The starting design is an antibody Fv whose heavy chain (HC) and light chain (LC) sit across a helix and nearby loops of a bacterial polymerase nucleotidyl transferase domain-containing protein. All structures and outcomes here are computed predictions, untested by experiment.

Target: MTNKEEILFYLRQFKKEKKERYSILRVGVFGSVARDDMTAESDIDVVVELGKADLFYLIGIKQELEEALHRKVDIIRYRNNMNAFLKQRIDKEAVYV

Starting design: VH: QVQLVQSGAEVKKPGASVKVSCKASGYTFTSYAIHWVRQAPGQGLEWMGYISPSDGYAKYNEKFKGKATMTSDTSASTAYMELSSLRSDDTAVYYCARRGDPDFPFAYWGQGTTVTVSS VL: DIVMTQSPSTLSASVGDRVTITCKASQSISDDLAWYQQKPGKAPKLLISDASKLQSGVPSRFSGSGSGTEFTLTISSLQPDDFATYFCQQAYTLSFTFGQGTKLEIK

Backbone model:
């Protein structure tokens, strides 16, 4: 599972299966995966919106995605008050499933 | 609007090869994989695999490994599927397809390419 | 591979009838099921995703239900345009599989 289609497919399935466990409202990718310039060694940048802010949810999501995708996952919780540069990048680039 | 337009029908002899094209328009070609689906005469649908234009990665249904080769040309917004060492049981209609958004079932289909293999 | 089994293989019905087509999966696929309509000489057309989500432009007489291993496609009042072959498809795994099809014929 190293290409964009497989990453998006797994993310869609993950959201549907784990929505209640982690209170997921949205999940998507940004960065190199979203821009179509991913390499085999690229980290996967994942953005989530959660119904409940919980650091253990973020840790759990990161661990499950890394196990399934066999790639390092950088997970970000979307917030209106997050770093402005990162927020602008996510708002421009993110592909949600 | 998303369109997938395939190359025309082919008649081939056993042992030959054929390359089917699927030209995409109406979206960013590198953002979605192109899947290939086979339908033998009077039969159901079989998923064959896909090509990811963004990185050139192809994934195959195990049944079609060694038979099919899937590629793409991003400058032409075109996906290709080549079938090698054709046999009579390769006679079928071959479709290209793309998933919808955000759902993964195939919302967009090419018109199909009939490949007939006869001696 | 997840085997998808449709029943019946052929269904004869009249305009105005309510018809139901069943699709069974060899294992639980949650709600990851799609329904397609195919007319002779044409590509399949996606009708329903996620077991029950009606696609844009599909008439409301089509509906889907089910989860786990058993799913149904229902047409509440058949129209002449609805005589076609119908396929289910699991999208639970990356190794997509289709049902063998149900041919809906005019009685």
């Amino acid at each position: 599972m190293t290409n964009k289609e497989e990453i998006l497919f797994y993310l869609r399935q993950f959201k549907k299966e784990k929505k209640e466990r982690y209170s997921i409202l949205r999940v998507g990718v940004f960065g190199s995966v979203a821009r179509d310039d991913m390499t085999a060694e690229s980290d996967i940048d994942v953005v989530v919106e959660l119904g409940k802010a919980d650091l253990f949810y973020l840790i759990g999501i990161k661990q499950e995605l890394e196990e399934a995708l066999h790639r390092k996952v950088d997970i970000i919780r979307y917030r209106n008050n997050m770093n402005a540069f990162l927020k602008q990048r996510i708002d421009k680039e993110a592909v949600y499933v | 609007q998303v369109q997938l337009v395939q190359s025309g029908a082919e008649v081939k002899k056993p042992g030959a090869s054929v390359k089917v094209s699927c030209k995409a328009s109406g979206y960013t070609f590198t953002s979605y994989a192109i899947h290939w689906v086979r339908q033998a005469p009077g039969q159901g649908l079989e998923w064959m695999g896909y090509i990811s234009p963004s990185d050139g990665y192809a994934k195959y249904n195990e049944k079609f490994k060694g038979k099919a080769t899937m590629t793409s040309d991003t400058s032409a917004s075109t996906a290709y599927m080549e079938l090698s060492s054709l046999r009579s049981d390769d006679t079928a209609v071959y479709y290209c397809a793309r998933r919808g958004d955000p759902d993964f079932p195939f919302a967009y289909w090419g018109q199909g390419t009939t490949v007939t293999v006869s001696s | 591979d997840i085997v998808m089994t449709q029943s019946p293989s052929t269904l004869s019905a009249s305009v105005g009838d309510r018809v139901t087509i069943t699709c069974k999966a060899s294992q639980s696929i949650s709600d990851d099921l799609a329904w397609y309509q195919q007319k002779p000489g044409k590509a399949p057309k996606l009708l329903i995703s996620d077991a029950s989500k009606l696609q844009s432009g599909v008439p409301s007489r089509f509906s889907g239900s089910g989860s786990g291993t058993e799913f149904t496609l229902t047409i509440s009042s058949l129209q002449p345009d609805d005589f076609a072959t119908y396929f289910c498809q699991q999208a639970y795994t990356l190794s997509f599989t289709f049902g063998q099809g149900t041919k809906l014929e005019i009685k």

Numbering runs sequentially along each chain. HC Phe104 lies against target Leu8, Phe9 and Arg12, while LC Leu94 and Phe96 also meet that Phe9. HC Asp103 and LC Asp31, Asp32 and Asp50 form salt bridges with target Arg12 or Lys16. The first two HC loops reach target Asn3, Glu5, Glu6 and Asp36.

## LC 93

What does changing LC threonine 93 to phenylalanine do? Predicted affinity is lower. Both side chains only graze target Phe9, so the ring finds little to grip. New contacts appear elsewhere, leaving the decline unexplained.

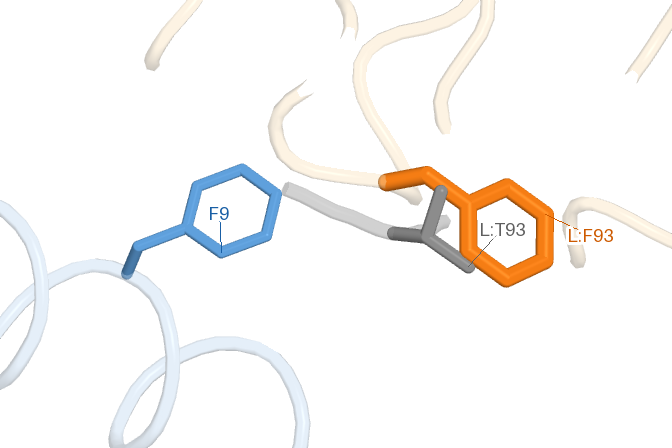
LC threonine 93 to phenylalanine beside target Phe9, with the old side chain gray, the new orange and the target blue. These views use one predicted model apiece and draw its polar contacts as dashes; the discussion ignores those that don't recur across predictions.

## HC 28 and LC 92

How about HC threonine 28 to histidine with LC tyrosine 92 to asparagine? The pair is predicted to be advantageous and becomes the baseline, the design that receives further edits. HC 28 has no stable contact either way, and LC 92 still skims target Phe9 and Gln13. HC Asp55 gains a hydrogen bond to the target Lys4 backbone, suggesting an indirect benefit.

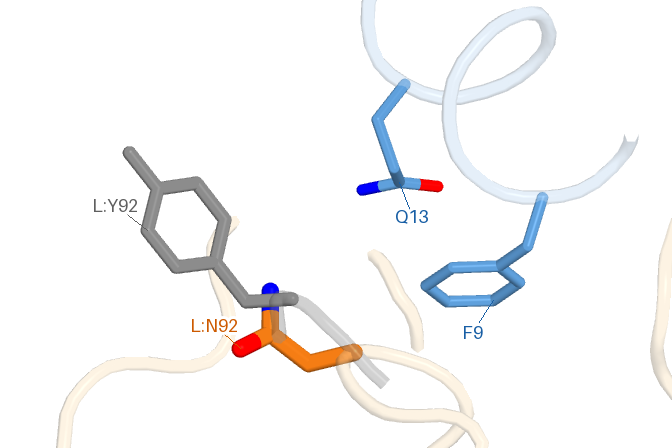
LC tyrosine 92 to asparagine, with target Phe9 and Gln13.

## LC 91

What follows from LC alanine 91 to aspartate? It is predicted to strengthen binding and joins the baseline. Alanine only brushes target Phe9 and Gln13, whereas aspartate engages target Arg12 through a salt bridge and a backbone hydrogen bond. Matching that positive charge probably helps. Elsewhere, HC His28 settles against target Lys92 and Glu93, though LC Asp50 loses target Lys16.

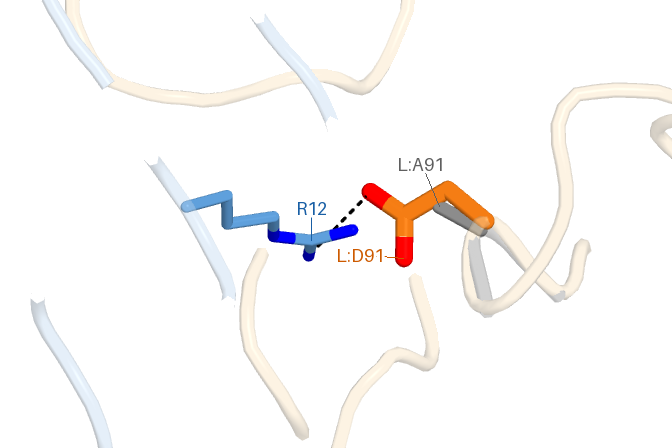
LC alanine 91 to aspartate by target Arg12, the old binder overlaid on the new pose.

## LC 30

And LC serine 30 to aspartate? This mutant is much less likely to bind, by the model. Neither residue holds the target, but the pose shifts and HC His28 loses its packing. Local contacts do not explain the shift.

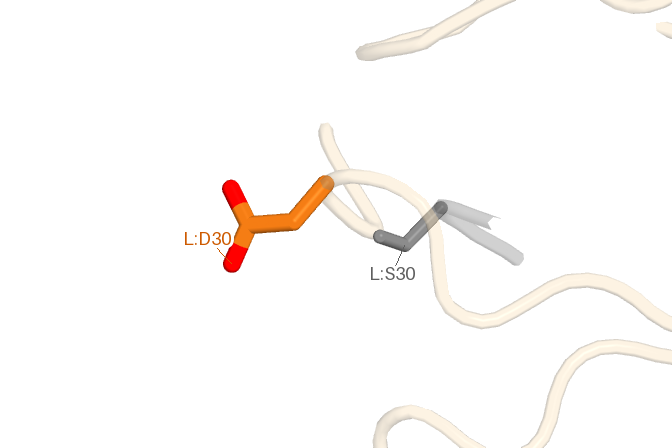
LC serine 30 to aspartate, with no target residue close enough to draw.

## HC 28

What happens on returning HC histidine 28 to threonine? Predicted affinity is far lower. Threonine rests on target Asp36 instead of Lys92 and Glu93, and HC Ser31 loses hydrogen bonds as the binder shifts. Histidine appears to steady this baseline's pose.

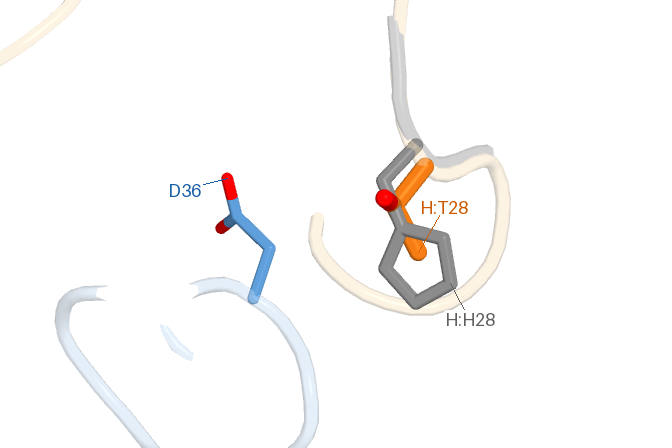
HC histidine 28 to threonine by target Asp36, the old binder overlaid on the new pose.

## HC 28, LC 32 and 50

What if HC histidine 28 to tyrosine accompanies LC aspartate 32 to tryptophan and LC aspartate 50 to glutamine? The set is predicted to be very damaging. Tryptophan covers target Arg12, Gln13 and Lys16, but both aspartates' salt bridges vanish, as does the histidine's packing. Either loss could matter.

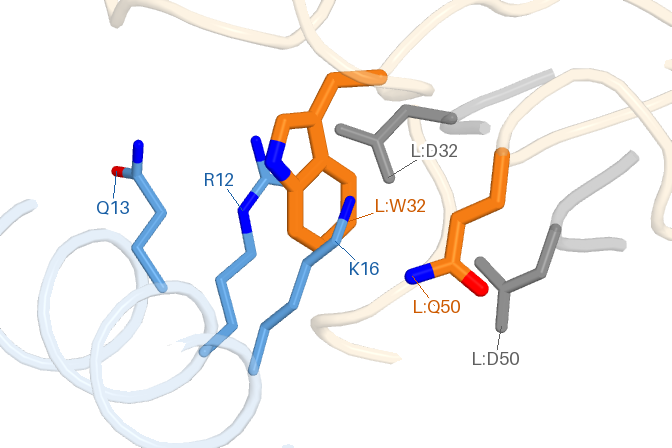
LC aspartate 32 to tryptophan and aspartate 50 to glutamine, with target Arg12, Gln13 and Lys16.

## HC 101 and 102

How do HC aspartate 101 to serine and proline 102 to asparagine fare? They are predicted to weaken binding greatly. In the baseline, the aspartate hydrogen-bonds to the target Tyr96 backbone and the proline lies against target Tyr96 and Val97. The mutant cannot be placed reliably, so its contacts are unknown.

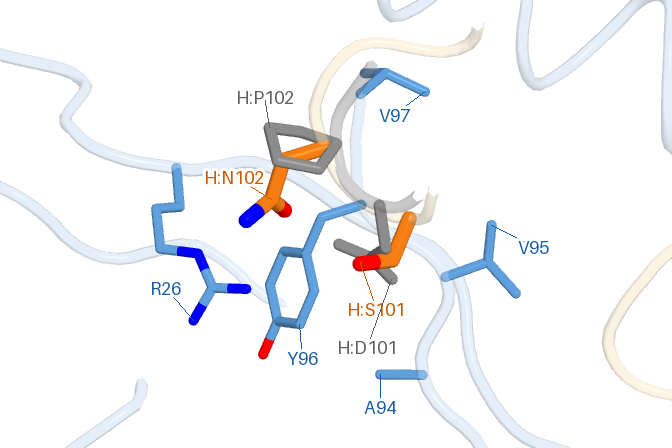
HC aspartate 101 to serine and proline 102 to asparagine, overlaid on the baseline pose near target Tyr96 and Val97.

## HC 31 and 55, LC 32

What comes of HC serine 31 to threonine, HC aspartate 55 to tyrosine and LC aspartate 32 to glutamate? Binding is far less likely, by the model, and no dependable pose emerges. The original residues hydrogen-bond to target Lys4 and Glu93 and pair with target Arg12 and Lys16. Disturbing any of these could contribute.

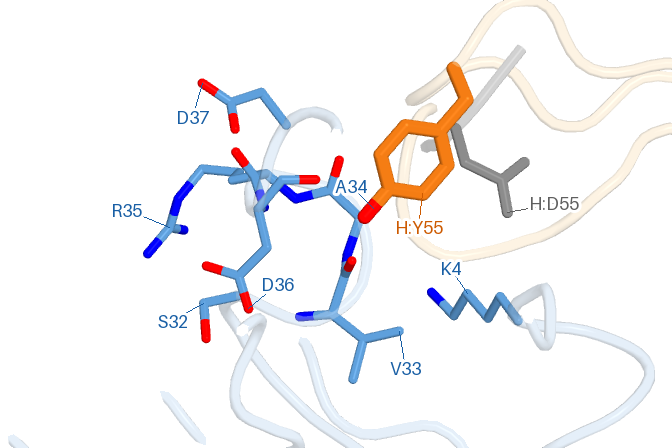
HC aspartate 55 to tyrosine, overlaid on the baseline pose near target Lys4 and Asp36.

## HC 33 and 57, LC 93

What about HC alanine 33 to tyrosine, HC tyrosine 57 to tryptophan and LC threonine 93 to phenylalanine? Predicted affinity is much lower. The baseline residues touch target Glu5, Asn3 and, faintly, Phe9, respectively. Larger side chains may crowd the interface, but the mutant's placement is too uncertain to tell.

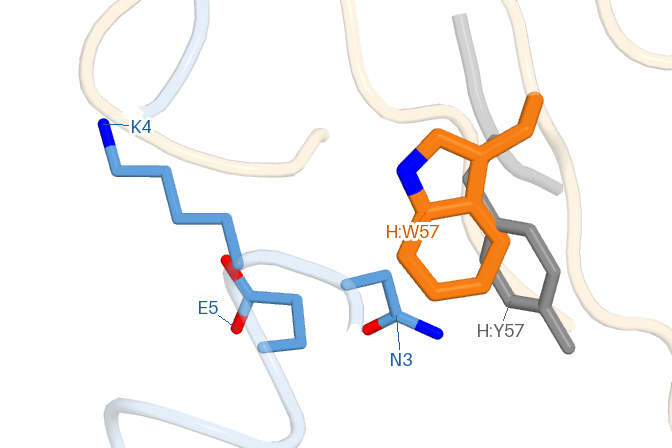
HC tyrosine 57 to tryptophan, overlaid on the baseline pose near target Asn3, Lys4 and Glu5.

## HC 33 and 101

Where do HC alanine 33 to asparagine and aspartate 101 to serine lead? They are predicted to be tolerated, with little change, so the baseline stays. In a different pose, asparagine keeps alanine's packing on target Glu5 and adds hydrogen bonds to target Asn3, Glu5 and Glu6, while serine lets go of target Tyr96. Gain and loss may cancel.

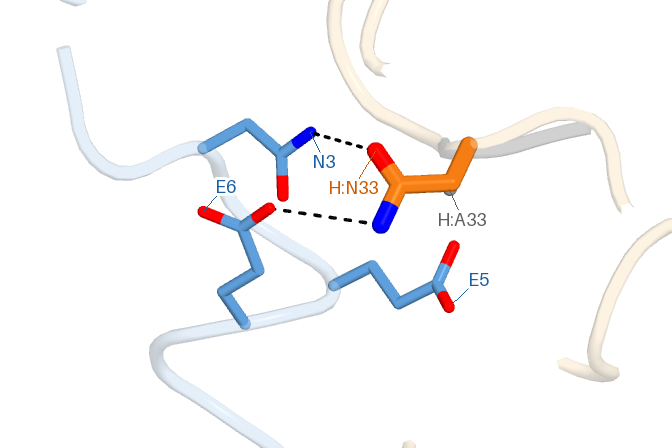
HC alanine 33 to asparagine by target Asn3, Glu5 and Glu6, the old binder overlaid on the new pose.

## HC 31 and 101

What is the effect of HC serine 31 to isoleucine with aspartate 101 to valine? Together they are predicted to be highly damaging. Hydrogen bonds to target Lys4, Glu93 and Tyr96 give way to glancing contacts, and the pose shifts. Nonpolar side chains probably suit the target's backbone groups poorly.

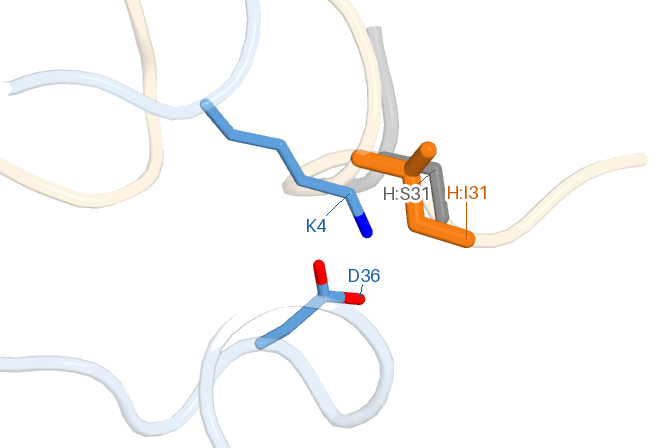
HC serine 31 to isoleucine by target Lys4 and Asp36, the old binder overlaid on the new pose.

## HC 33

How does HC alanine 33 to methionine do alone? It is predicted to weaken binding sharply. Methionine retains the packing on target Glu5 and adds a backbone hydrogen bond, but the binder sits differently. The long side chain may not fit the baseline arrangement.

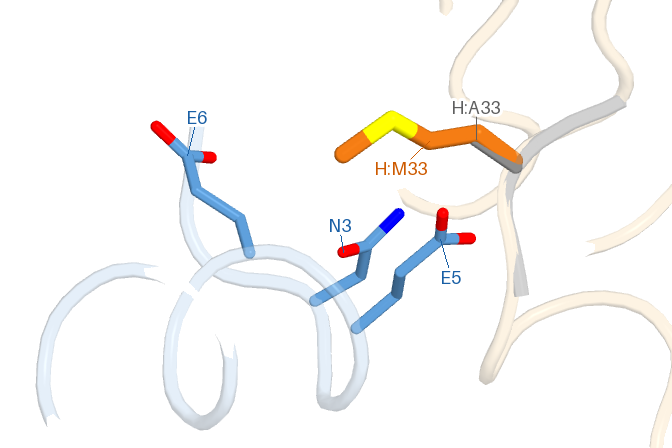
HC alanine 33 to methionine by target Asn3, Glu5 and Glu6, the old binder overlaid on the new pose.

## HC 33, LC 92 and 95

And HC alanine 33 to serine, with LC asparagine 92 to tyrosine and LC serine 95 to alanine? Predicted affinity falls steeply. Packing between HC 33 and target Glu5 fades, LC 92 remains marginal, and LC 95 still has no lasting contact. The pose shifts, with no single edit clearly responsible.

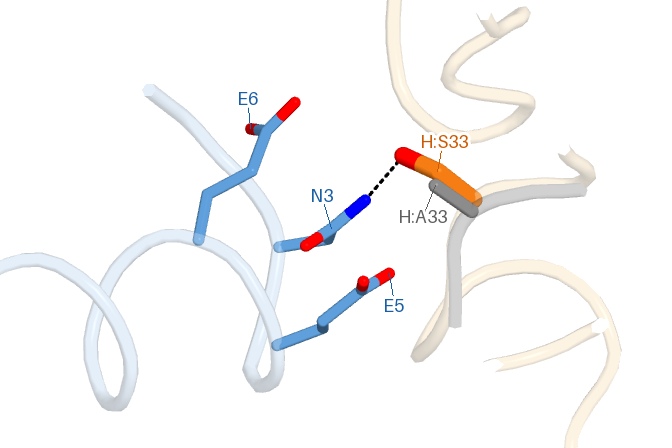
HC alanine 33 to serine by target Asn3, Glu5 and Glu6, the old binder overlaid on the new pose.

## HC 100, 101 and 102

What if HC glycine 100 to serine joins aspartate 101 to serine and proline 102 to asparagine? This mutant is more likely to bind, by the model, and becomes the baseline. The loop's hold on target Tyr96 and Val97 loosens at the edited positions and HC His28 loses its packing, but HC Asp103 pairs with target Arg12 and LC Asp50 with target Lys16.

The latter two edits fare badly on their own as a pair, so HC Ser100 makes the difference in this combination. Like the glycine, it has no stable target contact, and may act by restricting the loop's shape.

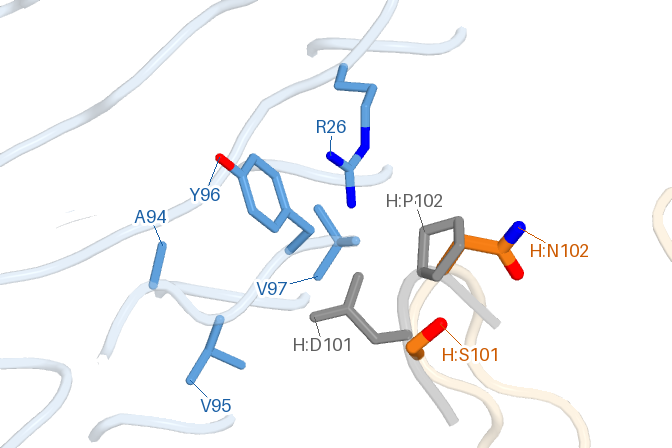
HC aspartate 101 to serine and proline 102 to asparagine, with target Val95, Tyr96 and Val97.

## HC 52 and 57

What do HC serine 52 to asparagine and tyrosine 57 to leucine bring? Predicted affinity is far lower. The serine originally grazes target Glu5, and the tyrosine leans on target Asn3. Losing the ring may matter, but there is no trustworthy pose to show it.

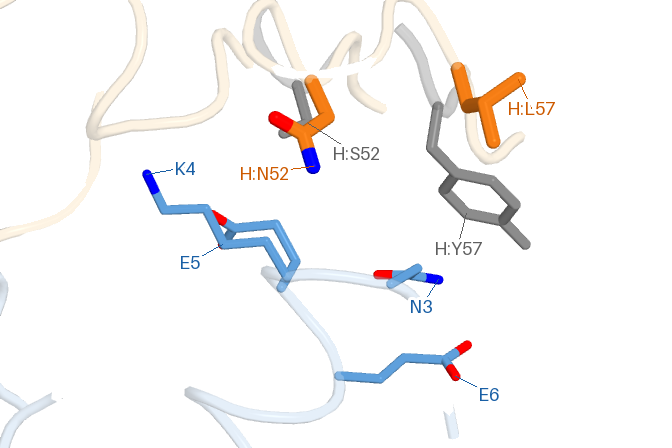
HC serine 52 to asparagine and tyrosine 57 to leucine, overlaid on the baseline pose near target Asn3 and Glu5.

## HC 53, LC 31 and 94

How about HC proline 53 to lysine, LC aspartate 31 to glutamate and LC leucine 94 to lysine? The combination is predicted to weaken binding. HC Lys53 engages target Asp36 more closely, and LC Lys94 trades packing on target Glu5 and Glu6 for a salt bridge to the latter. LC 31 loses its bridge to target Lys16, which may help outweigh the gains.

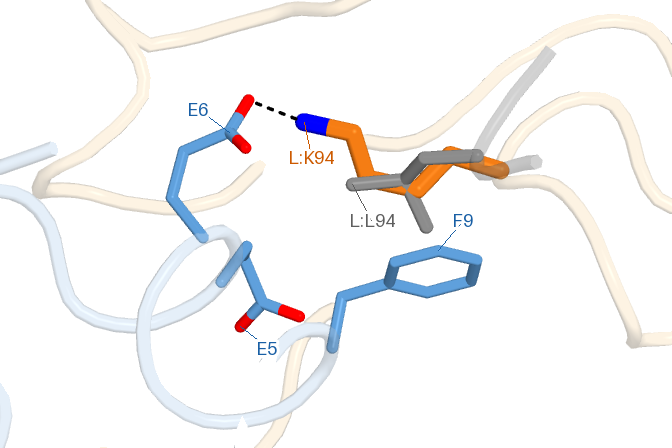
LC leucine 94 to lysine, with target Glu5, Glu6 and Phe9.

## What the target wants

The best design carries HC His28, Ser100, Ser101 and Asn102 with LC Asn92 and Asp91. Its modelled interface is confident, and its predicted affinity is far higher than at the start.

Final design: VH: QVQLVQSGAEVKKPGASVKVSCKASGYHFTSYAIHWVRQAPGQGLEWMGYISPSDGYAKYNEKFKGKATMTSDTSASTAYMELSSLRSDDTAVYYCARRSSNDFPFAYWGQGTTVTVSS VL: DIVMTQSPSTLSASVGDRVTITCKASQSISDDLAWYQQKPGKAPKLLISDASKLQSGVPSRFSGSGSGTEFTLTISSLQPDDFATYFCQQDNTLSFTFGQGTKLEIK

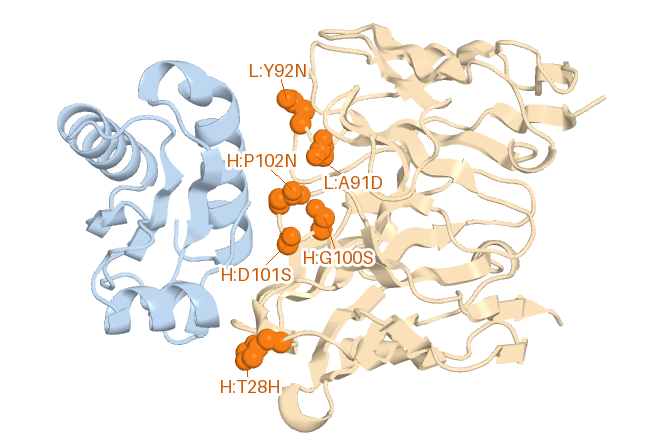
The final complex, target pale blue and binder pale orange, with side chains changed from the start as orange spheres.

The predictions favor aspartates facing the helix's positive charges: LC 91 and HC 103 at target Arg12, and LC 31, 32 and 50 at target Lys16. Beside them, nonpolar HC Phe104 and LC Leu94 cover target Phe9. Small HC Ala33 and aromatic HC Tyr50 and Tyr57 fit against target Glu5 and Asn3, while HC Thr30 and Asp55 hydrogen-bond to target Lys4, and HC Arg99 to the target Tyr96 backbone.

They disfavor methionine at HC 33, phenylalanine at LC 93, an unpartnered aspartate at LC 30, and combinations that replace the bridging LC aspartates. Loop edits are best judged together, since HC Ser101 and Asn102 are favored here only alongside Ser100.